Biochemist: A tyrosine on one of the target's helices meets several residues of the nanobody's CDR3 loop. The target is a tetratricopeptide repeat protein from Orientia tsutsugamushi, possibly just one domain: MFKYRPDFLDAYNNKGTALYILEQYQDAIENFDFDIKYQPDFSDAYNNKGIALNKLRQHQEAVESCNLAIKYDSDNVYAYQLANELAKKIKKSNLRIITD

The starting nanobody, numbered sequentially along its chain, is: QVQLVESGGGLVQAGGSLRLSCAASGFTFSILLMRWYRQAPGKEREWVAAILWATGDTYYADSVKGRFTISRDNAKNTVYLQMNSLKPEDTAVYYCNVLLQSGGGSILDYWGQGTQVTVSA

Predicted structure:
């Protein structure tokens, strides 16, 4: 993880993106949620939230965010790519839990 | 089709030097930054160095400060890691990472396949 520097955040226009770069994923999610509050159909913000949730290994919540990104822009190819990656991770996790 | 191609790994004696390269291609998006990570056997992947693409500012993990230098060739979308005064504890697979940003603001996070660095006593 980077050591935080005040000038690092000034290099980027979006605080959530800067926090994601600093690997401060929970704080990044809070800022993407702020973006979503201002524009509830902002597909790229839902995608970015999904990526940050994936880094926190919160895969089911990440899938929900990807589905909203796709809902609000069905041409958001990045959301489909992330959703496919997450589906594989969830499937692997479920396959590891084998009960009689 | 984003591709990251790392090169420059190998076997070197302690105190020696290696230079890693990572060329990024297959995109028209902006590069936010490029980073190096490493993973030793049985350990979690750890961050090593980063370079902000817009400013050229560099950042290093404490364990490599003064020994490693990250640099770039902006025209070639290529990042380098000059590794000097190598120690056996630097032995790891070194991974290149790029963060891209689409025109709409989506973050795209891609990883290379890795290059092995082995430092013998």
């Amino acid at each position: 993880m980077f050591k935080y520097r005040p000038d690092f955040l000034d290099a980027y226009n979006n605080k959530g993106t800067a926090l994601y770069i600093l690997e401060q994923y929970q704080d990044a999610i809070e800022n993407f949620d702020f973006d979503i509050k201002y524009q509830p159909d902002f597909s790229d913000a839902y995608n970015n939230k999904g990526i940050a949730l994936n880094k926190l290994r919160q895969h089911q919540e990440a899938v929900e965010s990807c589905n909203l990104a796709i809902k609000y822009d069905s041409d958001n190819v990045y959301a489909y790519q992330l959703a496919n990656e997450l589906a594989k991770k969830i499937k692997k996790s479920n396959l590891r839990i084998i009960t009689d | 089709q984003v591709q990251l191609v790392e090169s420059g790994g190998g076997l070197v004696q302690a105190g020696g030097s290696l230079r890693l390269s990572c060329a990024a291609s297959g995109f028209t998006f902006s590069i936010l930054l490029m980073r190096w990570y490493r993973q030793a056997p049985g350990k979690e992947r750890e961050w090593v160095a980063a370079i902000l693409w817009a400013t050229g500012d560099t950042y290093y993990a404490d364990s490599v400060k003064g020994r490693f230098t990250i640099s770039r060739d902006n025209a070639k979308n290529t990042v380098y890691l000059q590794m000097n005064s190598l120690k056996p504890e630097d032995t790891a697979v070194y991974y290149c990472n790029v963060l891209l940003q689409s025109g709409g603001g989506s973050i795209l996070d891609y990883w290379g396949q890795g290059t092995q660095v082995t430092v013998s006593a």

Structural biologist: That is target Tyr20. All the structures and binding effects here come from computation, not experiment.

Biochemist: What happens with nanobody Ile107 to Arg and Leu108 to Phe, in CDR3?

Structural biologist: The variant is predicted to weaken binding greatly and has no reliable pose. Ile107 nestles among target Thr17, Tyr20, Asn48 and Ile51, while Leu108 rests against Tyr78. Burying a charge at 107 may be costly, but either mutation could be responsible.

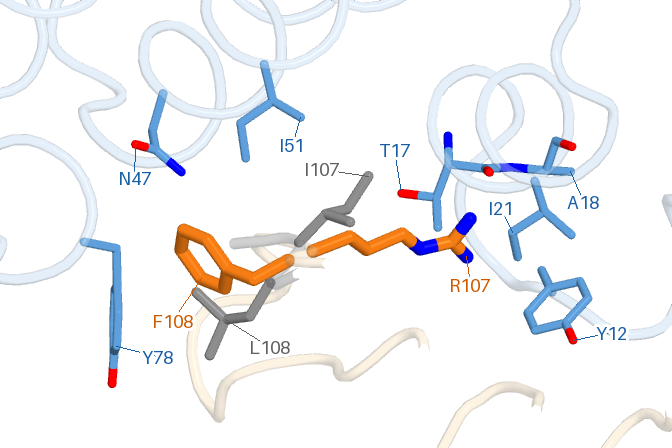
Ile107 to Arg and Leu108 to Phe on the earlier pose near target Thr17, Ile51 and Tyr78, with old side chains gray, new ones orange and target residues blue. Dashes in these pictures mark polar contacts in a single prediction; the description keeps to bonds found in a majority of the models.

Biochemist: And Arg35 to Asn in CDR1, with Asp109 to Tyr in CDR3?

Structural biologist: It badly underperforms in silico, with no trustworthy placement. Arg35 forms a salt bridge with target Glu23, and Asp109 forms one with target Lys55. Neutral replacements can preserve neither, a likely cause.

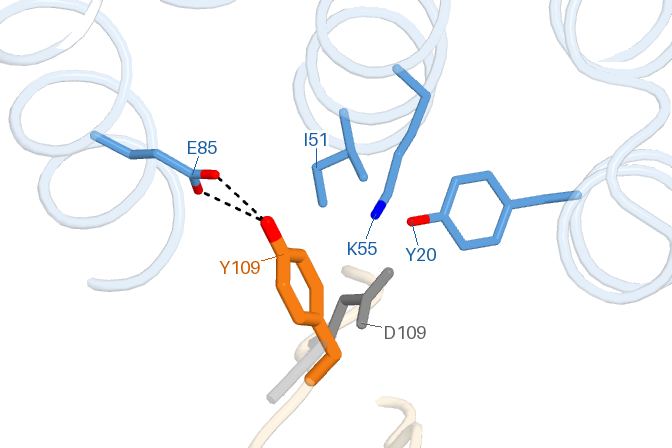
Asp109 to Tyr beside target Tyr20 and Lys55.

Biochemist: What about Leu32 to Trp in CDR1, plus Ile107 to Tyr?

Structural biologist: Predicted binding weakens sharply, and the pose is uncertain. Leu32 lies against target Tyr12, and Ile107 is already closely surrounded, so either ring might crowd the interface.

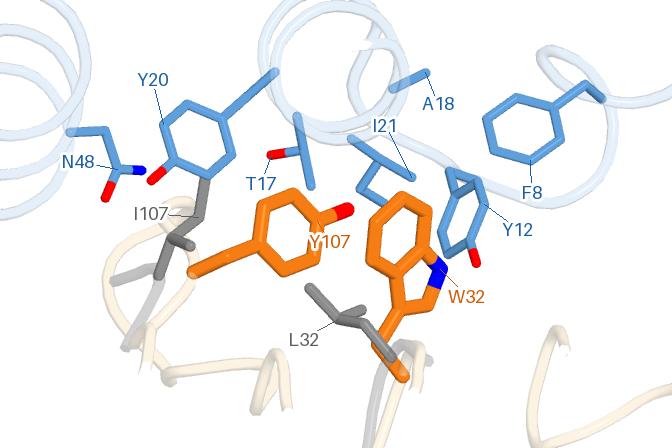
Leu32 to Trp and Ile107 to Tyr on the earlier pose, near target Tyr12 and Tyr20.

Biochemist: How does Gly104 to Asn, in CDR3, fare?

Structural biologist: It underperforms by a wide margin in silico, without a dependable pose. Gly104 only grazes target Phe42 and Asp44, so lost contacts explain little. The loop may need a backbone shape that glycine adopts easily.

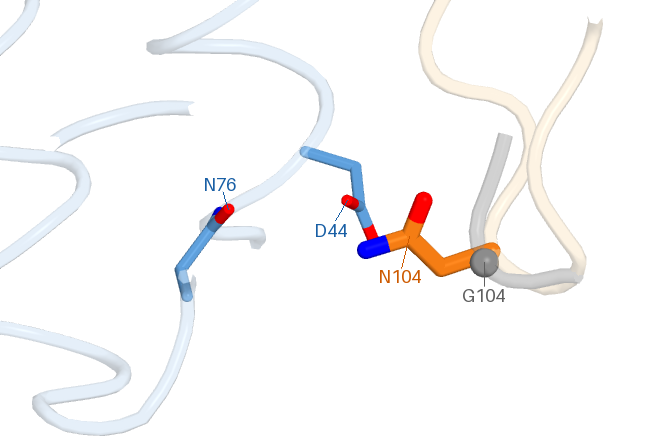
Gly104 to Asn on the earlier pose, near target Asp44 and Asn76.

Biochemist: And next door, Gly105 to Arg?

Structural biologist: That is predicted to weaken binding severely, and no convincing complex emerges. Gly105 hydrogen-bonds through its backbone to target Asn48, an approach that may leave little room for a side chain.

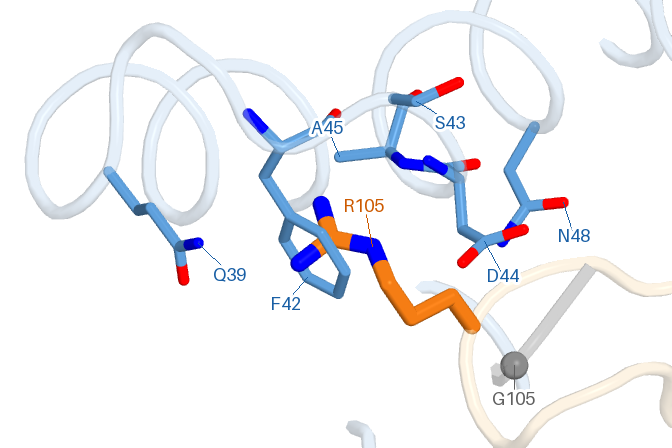
Gly105 to Arg on the earlier pose, near target Phe42, Asp44 and Asn48.

Biochemist: What does Gly104 to Asp do?

Structural biologist: It heavily underperforms in silico, with an unresolved pose. Target Asp44 could repel it, but neutral asparagine also fares badly, so losing glycine is the simpler inference.

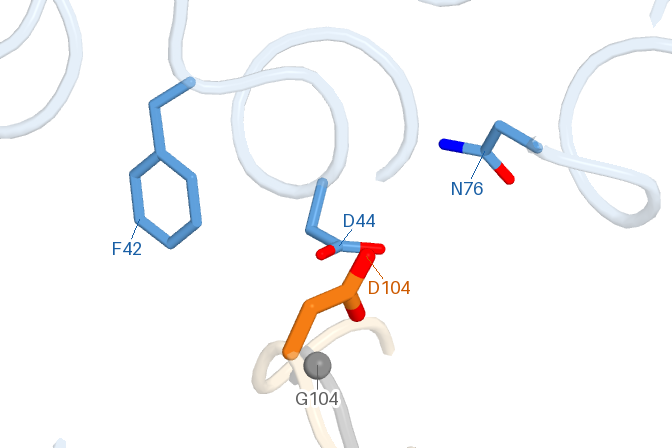
Gly104 to Asp on the earlier pose, near target Phe42 and Asp44.

Biochemist: Take Leu99 to Tyr with Gln101 to Thr, both in CDR3.

Structural biologist: Binding is predicted to weaken drastically, with no credible docking. Leu99 covers target Tyr20 and Ile21, whereas Gln101 just brushes Thr17. A poor fit at 99 is plausible but not isolated.

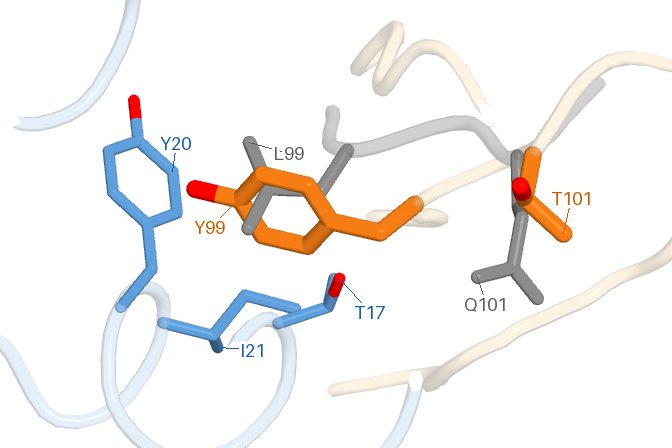
Leu99 to Tyr and Gln101 to Thr near target Thr17, Tyr20 and Ile21.

Biochemist: What of Tyr59 to Phe in CDR2, with Ile107 to Thr?

Structural biologist: This pair underperforms greatly in silico and cannot be placed reliably. Tyr59, against target Arg5 and Phe8, loses only its hydroxyl. The smaller, more polar threonine may fill Ile107's niche poorly, though the effects cannot be separated.

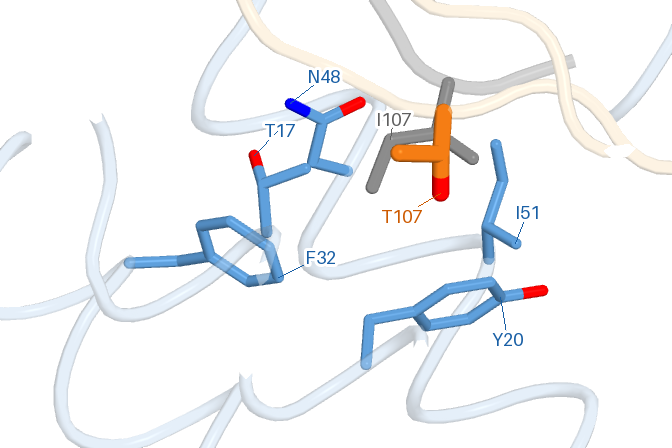
Ile107 to Thr on the earlier pose, among target Thr17, Tyr20 and Ile51.

Biochemist: And Leu99 to Val with Tyr110 to Phe, in CDR3?

Structural biologist: Much weaker binding is predicted, with the pose in doubt. Valine may fall short of target Tyr20 and Ile21. Tyr110 only skims target Gln81, but its lost hydroxyl could also matter. The starting design remains the running best.

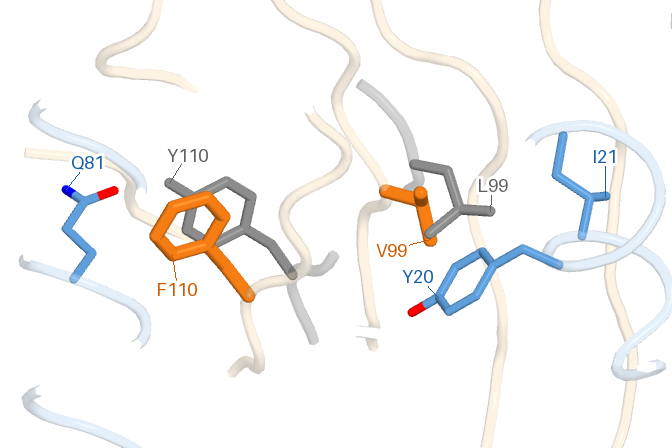
Leu99 to Val and Tyr110 to Phe near target Tyr20, Ile21 and Gln81.

Biochemist: What about Tyr59 to Asp?

Structural biologist: It is predicted to strengthen binding and becomes the running best. The tyrosine's contacts with target Arg5 and Phe8 give way to aspartate touching Phe2 and hydrogen-bonding to its backbone. Target Phe2 leaves nanobody Leu33, Arg35 and Trp47 and meets Leu52, while target Met1 gains Arg35 and Ala50. The short acceptor seems to help seat the target's N-terminus.

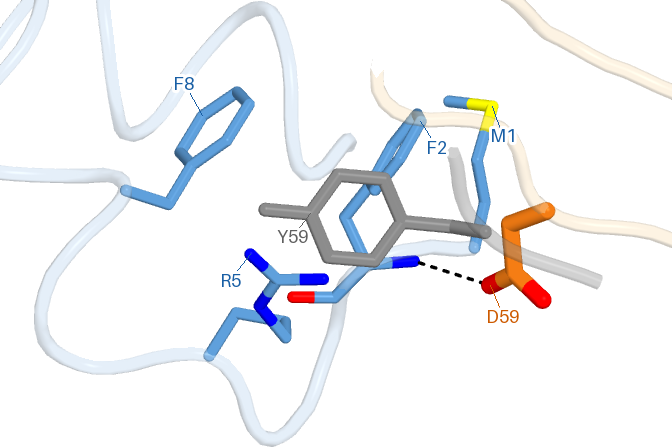
Tyr59 to Asp beside target Met1, Phe2, Arg5 and Phe8.

Biochemist: And Phe29 to Asp in CDR1, with Leu108 to Gln?

Structural biologist: The variant outperforms the running best in silico, and both mutations carry forward. Both old side chains lean on target Tyr78; Gln108 still does, and Asp29 hydrogen-bonds to it. Nanobody Ser106 trades its hydrogen bond with target Asn47 for new ones with Asn76 and Asp44, while Leu32 loses packing against Tyr12 and Ile21. Polar partners seem to suit this patch, though neither mutation earns credit alone.

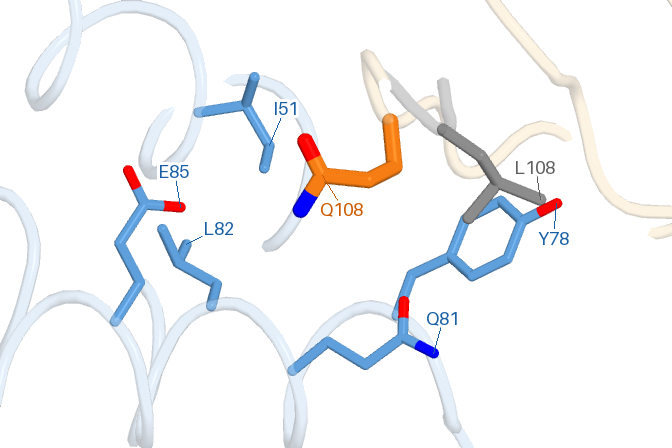
Leu108 to Gln near target Tyr78, Gln81 and Leu82.

Biochemist: How about Thr58 to Val, in CDR2?

Structural biologist: Predicted binding is essentially unchanged, so threonine stays. Either side chain makes only glancing contact with target Phe2.

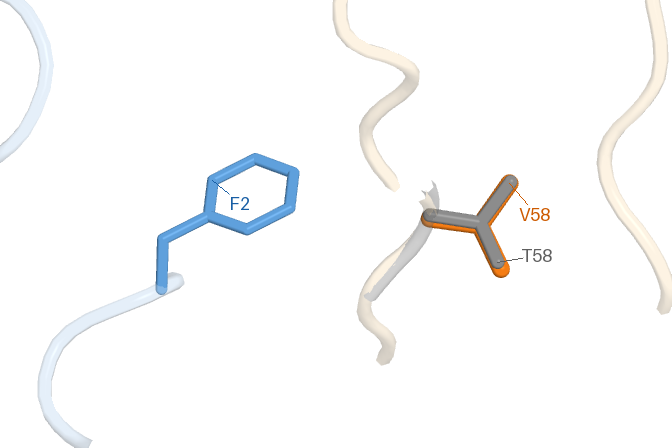
Thr58 to Val near target Phe2.

Biochemist: What happens with Ile107 to Leu and Asp109 to Glu?

Structural biologist: Together they are predicted to strengthen binding, giving a new running best. Leu107 keeps isoleucine's contacts with target Tyr20, Asn47 and Asn48, and reaches Thr17, which isoleucine has by now lost. Glu109 preserves the hydrogen bond to target Tyr20 and the salt bridge with Lys55. The same chemistry probably fits better in these shapes, though each mutation's share is unknown.

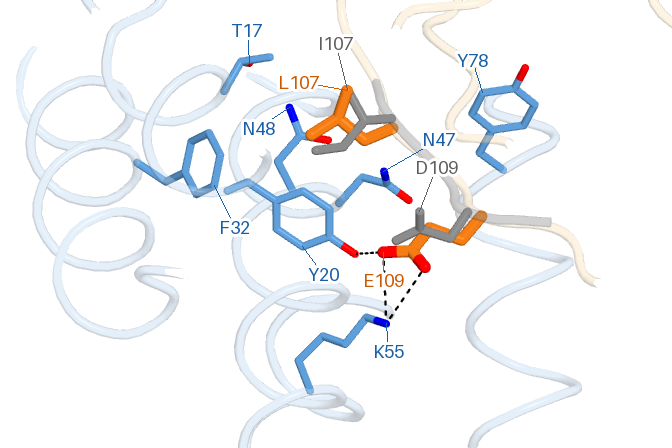
Ile107 to Leu and Asp109 to Glu among target Thr17, Tyr20, Asn48 and Lys55.

Biochemist: And Leu99 to Met with Gly105 to Ser?

Structural biologist: That underperforms the running best by far in silico. Met99 still touches target Tyr20 and Ile21, Ser105 keeps the backbone bond to Asn48, and nanobody Glu109 loses its packing against Tyr20. So small a change hardly explains the drop; strain from replacing glycine is one possibility.

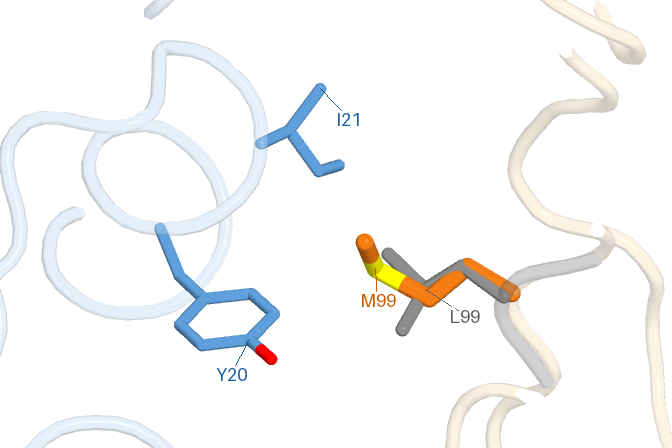
Leu99 to Met beside target Tyr20 and Ile21.

Biochemist: What does Thr58 to Trp do?

Structural biologist: It performs about equally in silico and is not kept. Even tryptophan scarcely reaches target Phe2, suggesting this side chain points away from the interface.

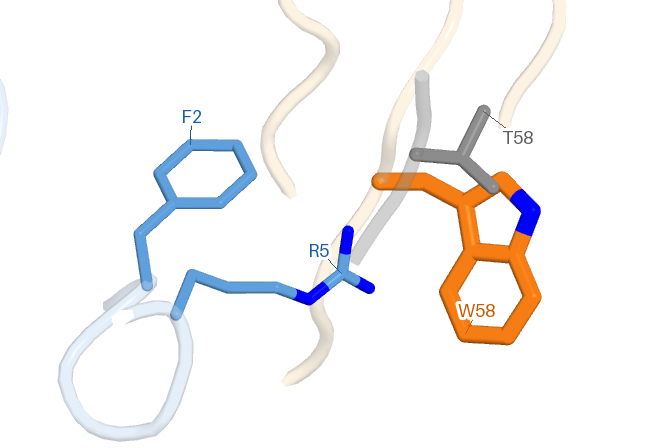
Thr58 to Trp near target Phe2 and Arg5.

Biochemist: And Arg35 to Asn with Asp59 to Leu?

Structural biologist: The prediction is weaker binding. Asn35 loses arginine's salt bridge with target Glu23 and its contact with Met1, which nanobody Ala50 also loses. Leu59 touches target Phe2 but cannot hydrogen-bond to its backbone. Either polar loss could matter.

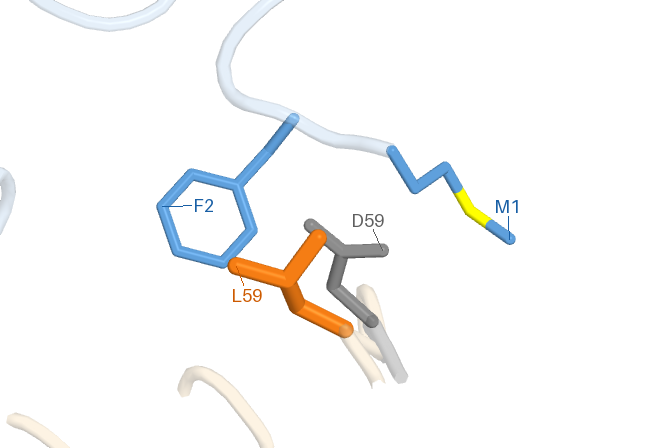
Asp59 to Leu beside target Met1 and Phe2.

Biochemist: What about Asp29 to Met with Gly105 to His?

Structural biologist: It underperforms steeply in silico. Met29 touches target Tyr78 without aspartate's hydrogen bond. His105 keeps the backbone bond to target Asn48, but neighboring Ser106 loses its backbone bond to Asp44 and its links to Asn47 and Asn76. Histidine may distort the loop, though its effect is not isolated.

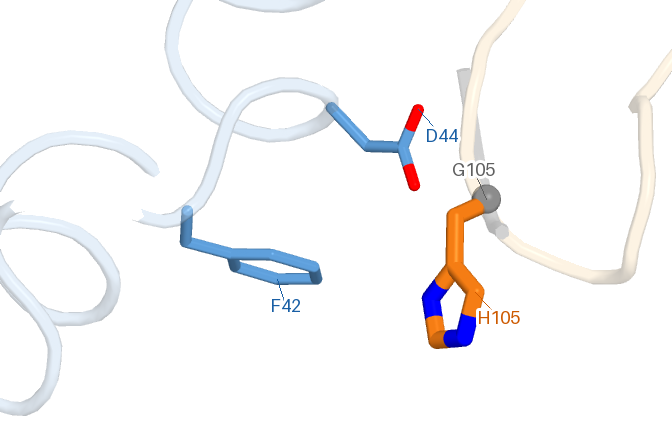
Gly105 to His near target Phe42 and Asp44.

Biochemist: Which design is best overall?

Structural biologist: The one combining Phe29 to Asp, Tyr59 to Asp, Ile107 to Leu, Leu108 to Gln and Asp109 to Glu. It far outperforms the start in silico, with a confidently predicted interface: QVQLVESGGGLVQAGGSLRLSCAASGFTDSILLMRWYRQAPGKEREWVAAILWATGDTDYADSVKGRFTISRDNAKNTVYLQMNSLKPEDTAVYYCNVLLQSGGGSLQEYWGQGTQVTVSA

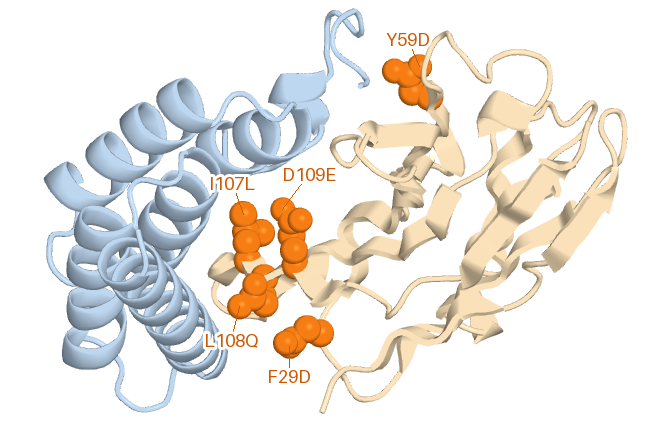
The final complex, with target pale blue, nanobody pale orange and side chains differing from the start as orange spheres.

Biochemist: So what does this target want from a binder?

Structural biologist: Around target Tyr20, the predictions favor leucines at nanobody 99 and 107, and an acid at 109 that also reaches Lys55. They favor glycines at 104 and 105, with Ser106 and the loop backbone hydrogen-bonding to target Asp44, Asn47, Asn48 and Asn76. The polar pair Asp29 and Gln108 suits target Tyr78. Toward the target's N-terminus, they favor nanobody Asp59 bonding to the Phe2 backbone and Arg35 pairing with Glu23, while position 58 seems indifferent.

They disfavor replacing either glycine or giving up those salt bridges. Variants that replace Leu99, or put charged, aromatic or small polar residues at 107, also fare poorly in silico, although each carries a second mutation.